Client: A loop tryptophan stands out at this site on a bacterial sulfotransferase domain-containing protein, the target of an 81-residue minibinder.

Target sequence: MFFPNNQLFIHIPKTGGTSLEFAICSKYFYEKNDQEESEKAYREFIAQNGFKNLDRKKIEEMSYERFTINGHYRNLKKGQGGHPHSFISDYAEFLDINDYEKFVVLRNPFDQVVSLYNQIRKQVEISSLDDFILCNDKHNIEKYRHYIDQYAFTHIDGVLSVDKVFVFDRYHEAQDYVENIFDIQIDRSLRLWKTEYTEETISESSKIYFEDMYSQSIELYSQFI

Starting binder: SDDEEDLKELKEALSLLSSVSVSELSNETAVKILKVLLRNKDRMKAKELRDILERFEARKGRNPEVSFLVNFAYYAFFDNF

Predicted starting complex, target first:
């Protein structure tokens, strides 16, 4: 998600990013005291960031309640990026990313894949954690595999292409950054996104497979922990 | 535990939604319910959450914060995979 203050958030799934986006979006889009001002700010934000191929008149003719956060509207254009979990390379296709301060939250890749499995298995039938990791049911699982690769989120042609790297282990540092650069207060007592634990353990064979397939992401995380 | 408190709040919100129309809720109560749903998304089936959000669609034009929370809930639950 990118913002009017030239910040670009690379949102890796299951790293607490949605709570950061909620706090930032609450400031920009829906201030409690002026619906007209909030709607004007929303339209200006969309015009600046999200809808390069939509003219302002078409935006004003659409109900603003059908507009969502910047990333959602970018998926209206096939192949242009702007999906919530877009890679830095996807943003580079339609933004001059050098104009943006780019920040990310990394997580232990094993913790991230378990968290993602727990979320996805509530909406899609997945037989086990090991089946998710090994992708044994490609029909239901393969489309979620690109969300695991934290290295791919943060690199262009093997070069780390983000400016500020935080880790989920010290999540308060990411919150402090967001509070400072966006001039907001985050209600840290609000637990918007909680990872459920599973009693399933990763088998040794699944662990070896995962370490081989995501070695670059494991190394990346180890550099910032 | 925080899990027990989150689940308790979810049960209370769902109980209220079963007893009153969404159109009769105050904006303050609607905001509180929507935030409880956001905290508990992983405890809900996608169809159940979608059905509840569709009931809140009629309130979007009444309050900017309710409109934001409904739009953000659709983003967070169905577009944020």
């Amino acid at each position: 998600m990118f913002f009017p203050n030239n910040q670009l958030f690379i949102h890796i799934p299951k790293t607490g990013g949605t709570s950061l986006e909620f706090a930032i979006c609450s400031k920009y889009f829906y201030e409690k005291n002026d619906q007209e001002e909030s709607e004007k700010a929303y339209r200006e934000f969309i015009a600046q960031n999200g809808f390069k191929n939509l003219d302002r008149k078409k935006i004003e003719e659409m109900s603003y309640e059908r507009f969502t956060i910047n990333g959602h509207y970018r998926n209206l254009k096939k192949g242009q990026g702007g999906h919530p979990h877009s890679f830095i390379s996807d943003y580079a296709e339609f933004l001059d990313i050098n104009d943006y301060e780019k920040f990310v939250v990394l997580r232990n890749p094993f913790d991230q894949v378990v968290s993602l499995y727990n979320q996805i298995r509530k909406q899609v039938e997945i037989s086990s954690l090991d089946d998710f990791i090994l992708c044994n049911d490609k029909h239901n699982i393969e489309k979620y595999r690109h969300y695991i690769d934290q290295y791919a989120f943060t690199h262009i042609d093997g070069v780390l292409s983000v400016d500020k790297v935080f880790v989920f282990d010290r999540y308060h540092e990411a919150q402090d950054y967001v509070e400072n650069i966006f001039d907001i207060q985050i209600d840290r007592s609000l637990r918007l996104w909680k990872t459920e634990y599973t009693e399933e353990t990763i088998s040794e064979s699944s662990k070896i497979y995962f370490e081989d397939m995501y070695s670059q992401s494991i190394e990346l995380y180890s550099q910032f922990i | 535990s925080d899990d027990e408190e989150d689940l308790k709040e979810l049960k209370e919100a769902l109980s209220l939604l079963s007893s009153v129309s969404v159109s009769e809720l105050s904006n303050e109560t609607a905001v509180k319910i929507l935030k409880v749903l956001l905290r508990n998304k992983d405890r809900m089936k996608a169809k159940e959450l979608r059905d509840i959000l569709e009931r809140f669609e009629a309130r979007k034009g009444r309050n900017p914060e309710v409109s934001f929370l409904v739009n953000f809930a659709y983003y967070a639950f169905f577009d944020n995979f």

Consultant: That is the target's Trp193, and the site also includes a helix bearing Thr18, Glu21 and Phe22. All structures and binding effects here are computed estimates, not measurements.

Client: In the first trial, where does the binder replacement P64R stand relative to the parent, meaning the best design so far?

Consultant: Level in predicted binding. Pro64, in helix 4, has no steady contact, while arginine reaches the target's Tyr30 and Gln35 without apparent benefit. The parent stays.

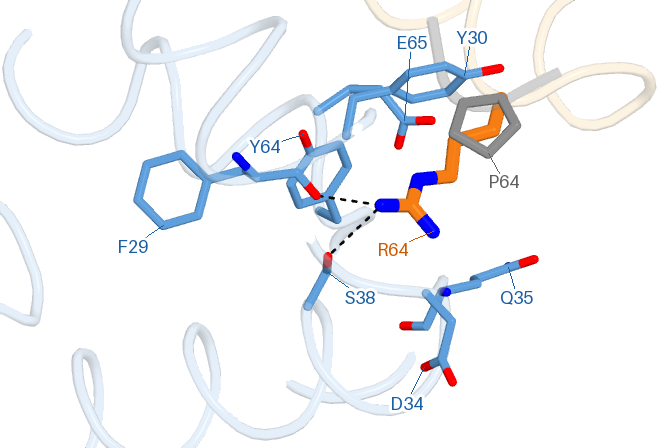
P64R near target Tyr30 and Gln35, with the old side chain gray, the new one orange and target residues blue. These views use one predicted model apiece and draw its polar contacts as dashes; a bond that most other predictions lack is treated as absent in the text.

Client: Is combining F68L, Y75L and F77L an upgrade or a downgrade?

Consultant: A predicted sideways move, so it is not kept. These helix 4 leucines remain hydrophobic, and the pose shifts. Leu68 still meets the target's Phe22, Leu75 loses tyrosine's hydrogen bond to target Glu21 but stays against Ile69, and position 77 has little contact to lose. A new salt bridge from binder Lys35 to target Asp187 may compensate.

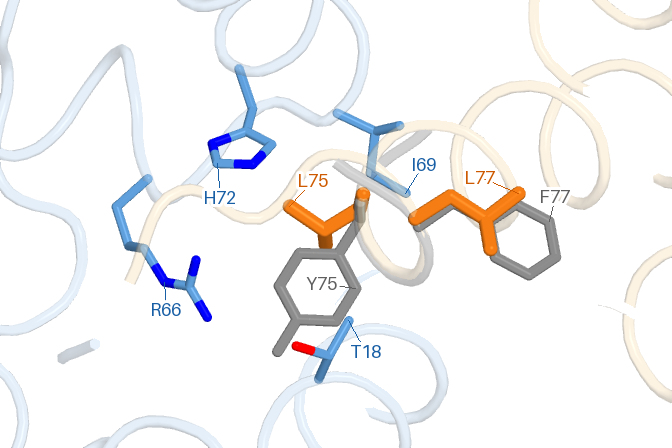
Y75L and F77L, with the old binder laid onto the new pose and target Thr18, Ile69 and His72 drawn.

Client: What is the binding consequence of F81S?

Consultant: Predicted binding is unaltered, and Phe81 stays. This terminal ring lies against the target's Ile120, Tyr144 and Tyr147, whereas serine only grazes that patch, suggesting the packing contributes little.

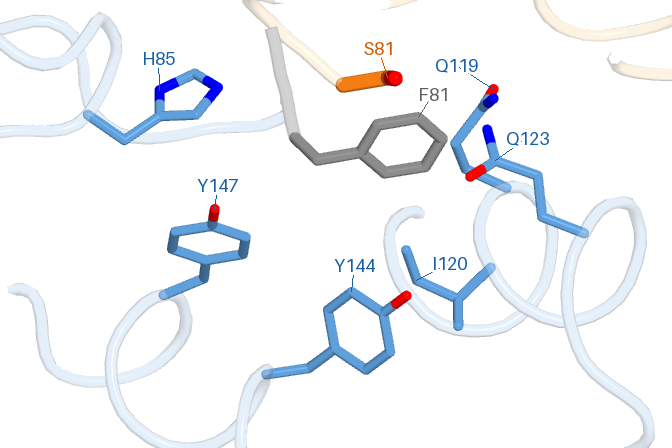
F81S near target Ile120, Tyr144 and Tyr147.

Client: How does P64A bind compared with the parent?

Consultant: About equally, by prediction. Neither proline nor alanine touches the target steadily, and the parent stands.

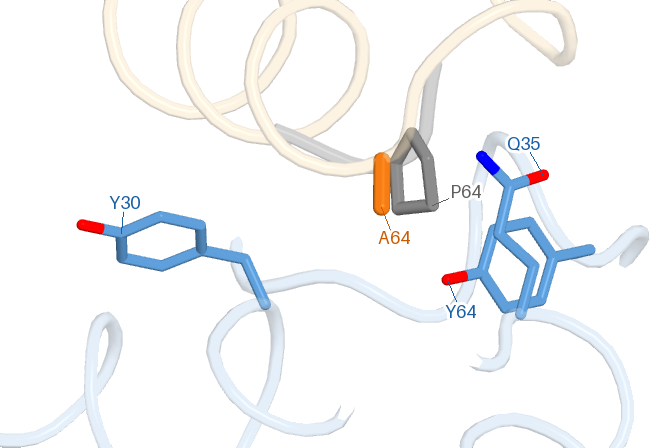
P64A with target Tyr30 and Gln35.

Client: Quick check on F77V: gain, loss or wash?

Consultant: A computed wash, so it is dropped. The binder's Phe77 only brushes target Gln123, and valine makes no lasting contact. The pose shifts, but there is probably little at stake here.

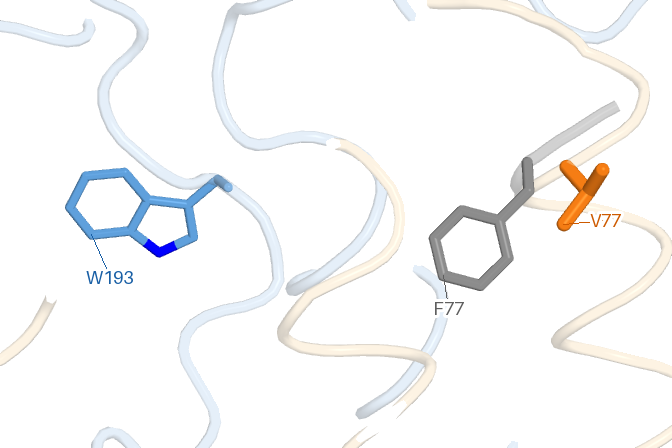
F77V with target Trp193.

Client: What happens to binding with R39K?

Consultant: It is predicted to rise, making this the new parent. In helix 2, Arg39 rests against the target's Arg191 and Leu192, while lysine lies against Leu190 instead. Moving a positive charge away from Arg191 may help. Elsewhere, binder Asn71 gains a hydrogen bond to target Glu65.

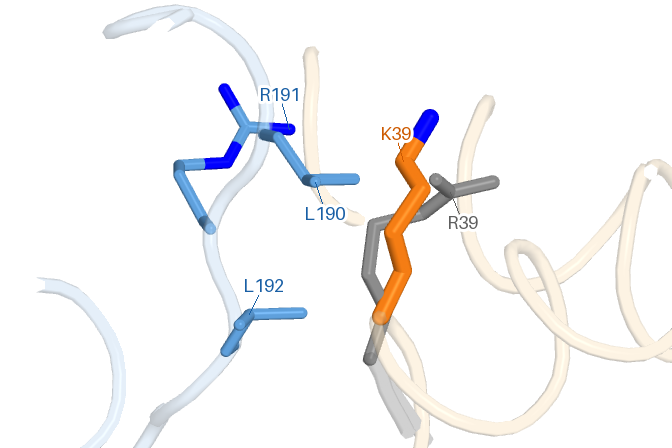
R39K beside target Leu190, Arg191 and Leu192.

Client: Where does F68W stand against that parent?

Consultant: Behind it in predicted binding, so Phe68 stays. That ring nestles among the target's Phe22, Cys25, Ser26, Phe29, Tyr30 and Ile69. With tryptophan, the binder cannot be placed reliably. Since the smaller leucine is tolerated in the earlier combination, excess bulk is a plausible cause.

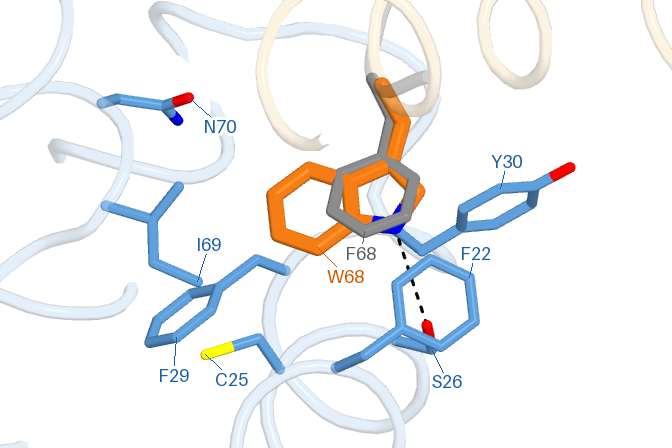
F68W among target Phe22, Cys25, Phe29 and Tyr30.

Client: Is A76R an upgrade or a downgrade?

Consultant: A large predicted downgrade, and it is discarded. Ala76, in helix 4, lightly touches the target's Thr18. Arginine yields no dependable pose, so I can only infer that a long, charged side chain does not fit.

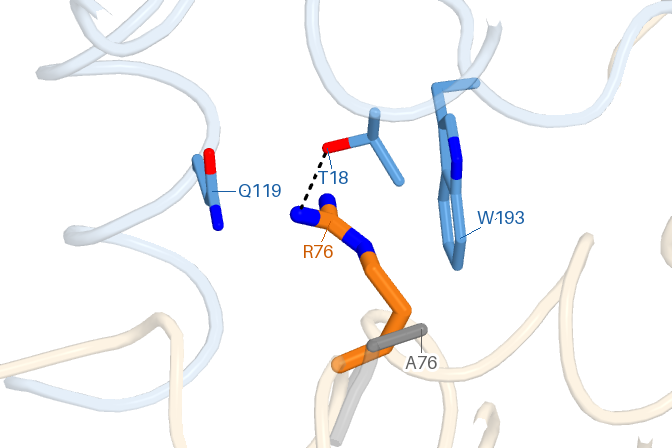
A76R near target Thr18, Gln119 and Trp193.

Client: What do E65I, F72I and Y75T together mean for binding?

Consultant: Greatly reduced binding is predicted. In the parent, which stays, Glu65 meets target Tyr30, Phe72 covers the target helix around Phe22, and Tyr75 hydrogen-bonds to target Glu21. The variant's placement is uncertain. These beta-branched replacements could cost both aromatic packing and helix stability, but none can be blamed individually.

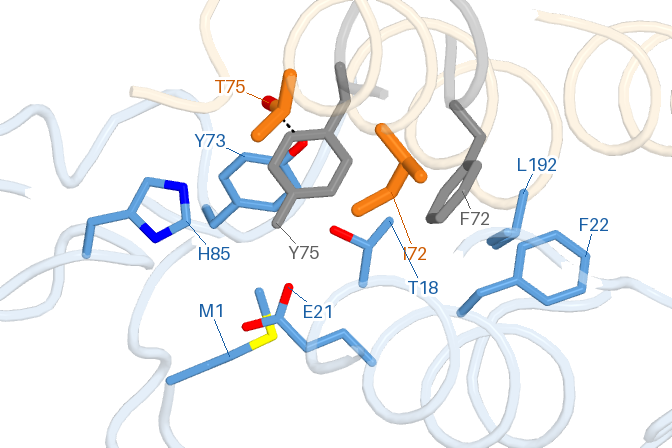
F72I and Y75T near target Thr18, Glu21 and Phe22.

Client: How does A76T bind compared with the parent?

Consultant: More weakly, by prediction, so alanine remains. No trustworthy pose shows what becomes of the light contact with target Thr18. With threonine unfavorable and arginine more so, space at position 76 seems tight.

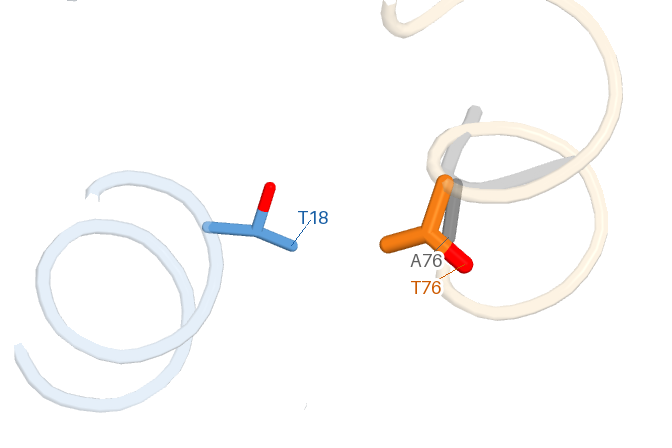
A76T beside target Thr18.

Client: And K41L: gain, loss or wash?

Consultant: A large predicted gain, carried forward. Lys41, in helix 2, lies against the target's Trp193 but also near its positively charged Lys14. Leucine keeps the tryptophan contact, probably relieving repulsion while giving the ring a nonpolar partner. The binder's Leu38 also gains packing against target Phe22 and Leu192.

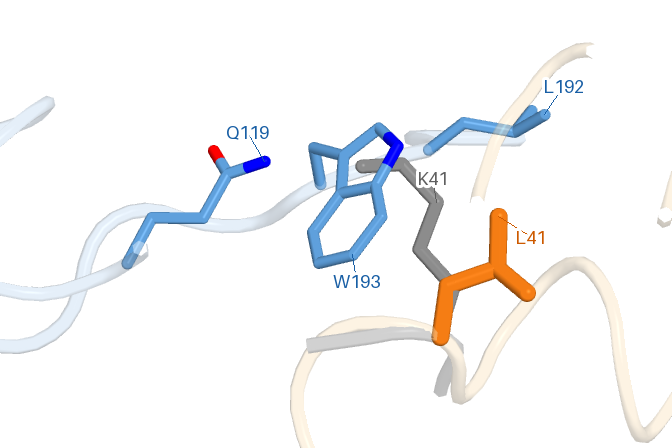
K41L near target Gln119, Leu192 and Trp193.

Client: What happens with D42Q, P64R and S67D together?

Consultant: Binding is expected to go up, and all three join the parent. Asp42, in helix 2, sits near the target's similarly negative Glu196, whereas neutral glutamine fits against Trp193, Lys194 and Glu196. Binder Arg64 reaches target Phe29 and Asp34, while Asp67 gives up serine's hydrogen bond to target Glu65. Charge relief may contribute, but this trial cannot apportion credit.

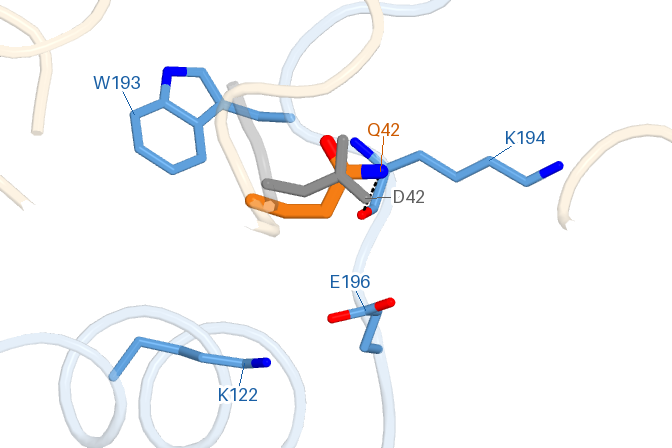
D42Q near target Trp193, Lys194 and Glu196.

Client: Where does N80L stand relative to the parent?

Consultant: Behind it in the predictions, so Asn80 stays. From the binder's terminal loop, asparagine hydrogen-bonds to the target's His11, Thr18, Glu21 and His85. Leucine's side chain cannot do that and settles against target Gln119 and Tyr147, apparently a poor exchange.

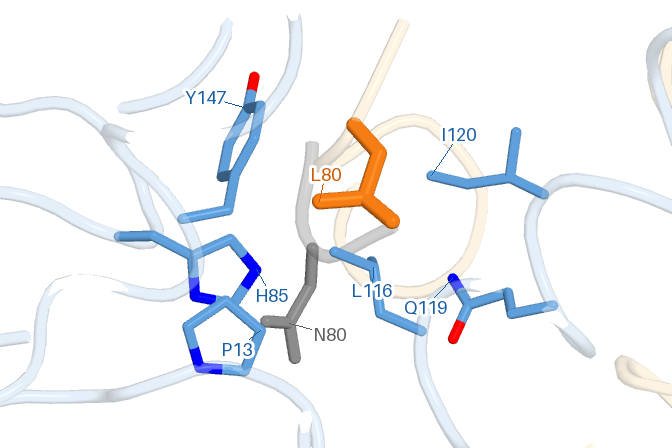
N80L near target His85, Gln119 and Tyr147, with the old binder laid onto the new pose.

Client: Is Q42D an upgrade or a downgrade?

Consultant: A predicted downgrade, so glutamine is retained. Aspartate regains a backbone hydrogen bond to the target's Lys122 but loses the packing against Trp193, Lys194 and Glu196. This reversal isolates position 42, supporting a contribution from glutamine in the earlier trio.

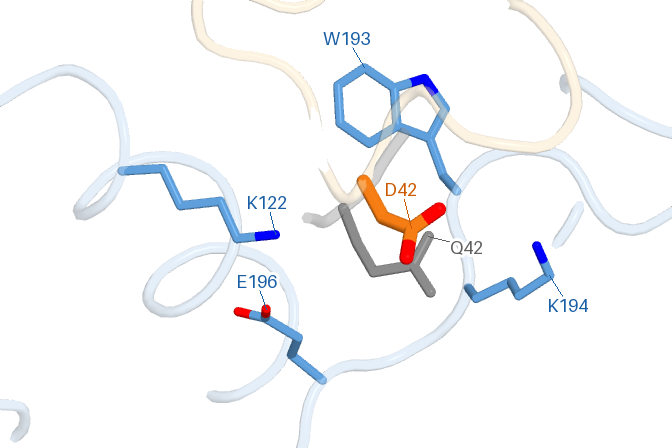
Q42D near target Lys122, Trp193 and Glu196.

Client: How would you summarise K45R?

Consultant: Essentially unaltered predicted binding, so the parent stays. Lys45, in a binder loop, skims the target's Lys122 and Gln123. Arginine adds a hydrogen bond to the Lys122 backbone, with no evident benefit.

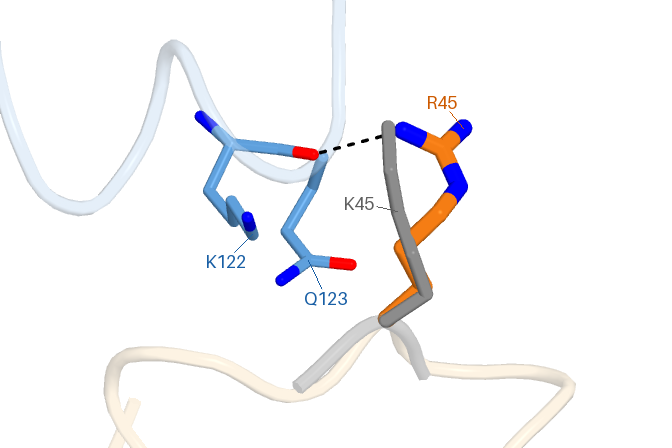
K45R beside target Lys122 and Gln123.

Client: Which design ranks best overall?

Consultant: The one carrying R39K, K41L, D42Q, P64R and S67D. It has a confidently modelled interface and is predicted to bind far better than the start.

Its sequence: SDDEEDLKELKEALSLLSSVSVSELSNETAVKILKVLLKNLQRMKAKELRDILERFEARKGRNREVDFLVNFAYYAFFDNF

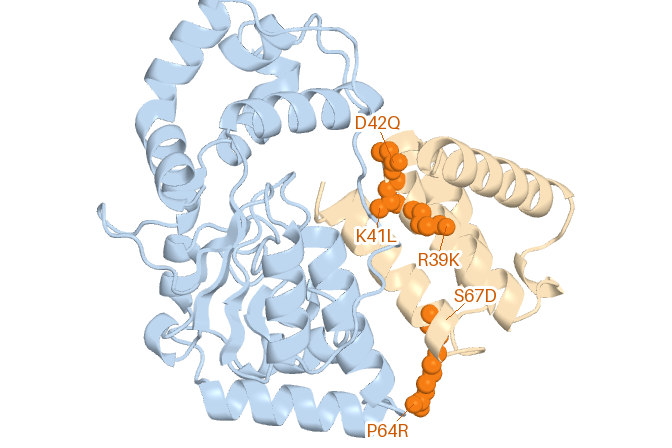
The final complex, with the target pale blue, the binder pale orange and side chains that differ from the start as orange spheres.

Client: So what does this target want from a binder?

Consultant: Along binder helix 2, facing the target's Trp193 loop, the predictions favor leucine at 41, neutral glutamine at 42, and lysine over arginine at 39. Along helix 4, facing the target's Phe22 helix, they favor a small alanine at 76 amid hydrophobic packing from Phe68, Phe72 and Tyr75, although leucines at 68 and 75 are tolerated in one combination. At binder position 80, they favor asparagine's hydrogen bonds. Positions 45, 64, 77 and 81 seem indifferent to the single replacements tried.

They argue against like charges facing the target's Lys14 or Glu196, extra bulk at binder positions 68 and 76, combined beta-branched replacements at 65, 72 and 75, and a nonpolar leucine at 80.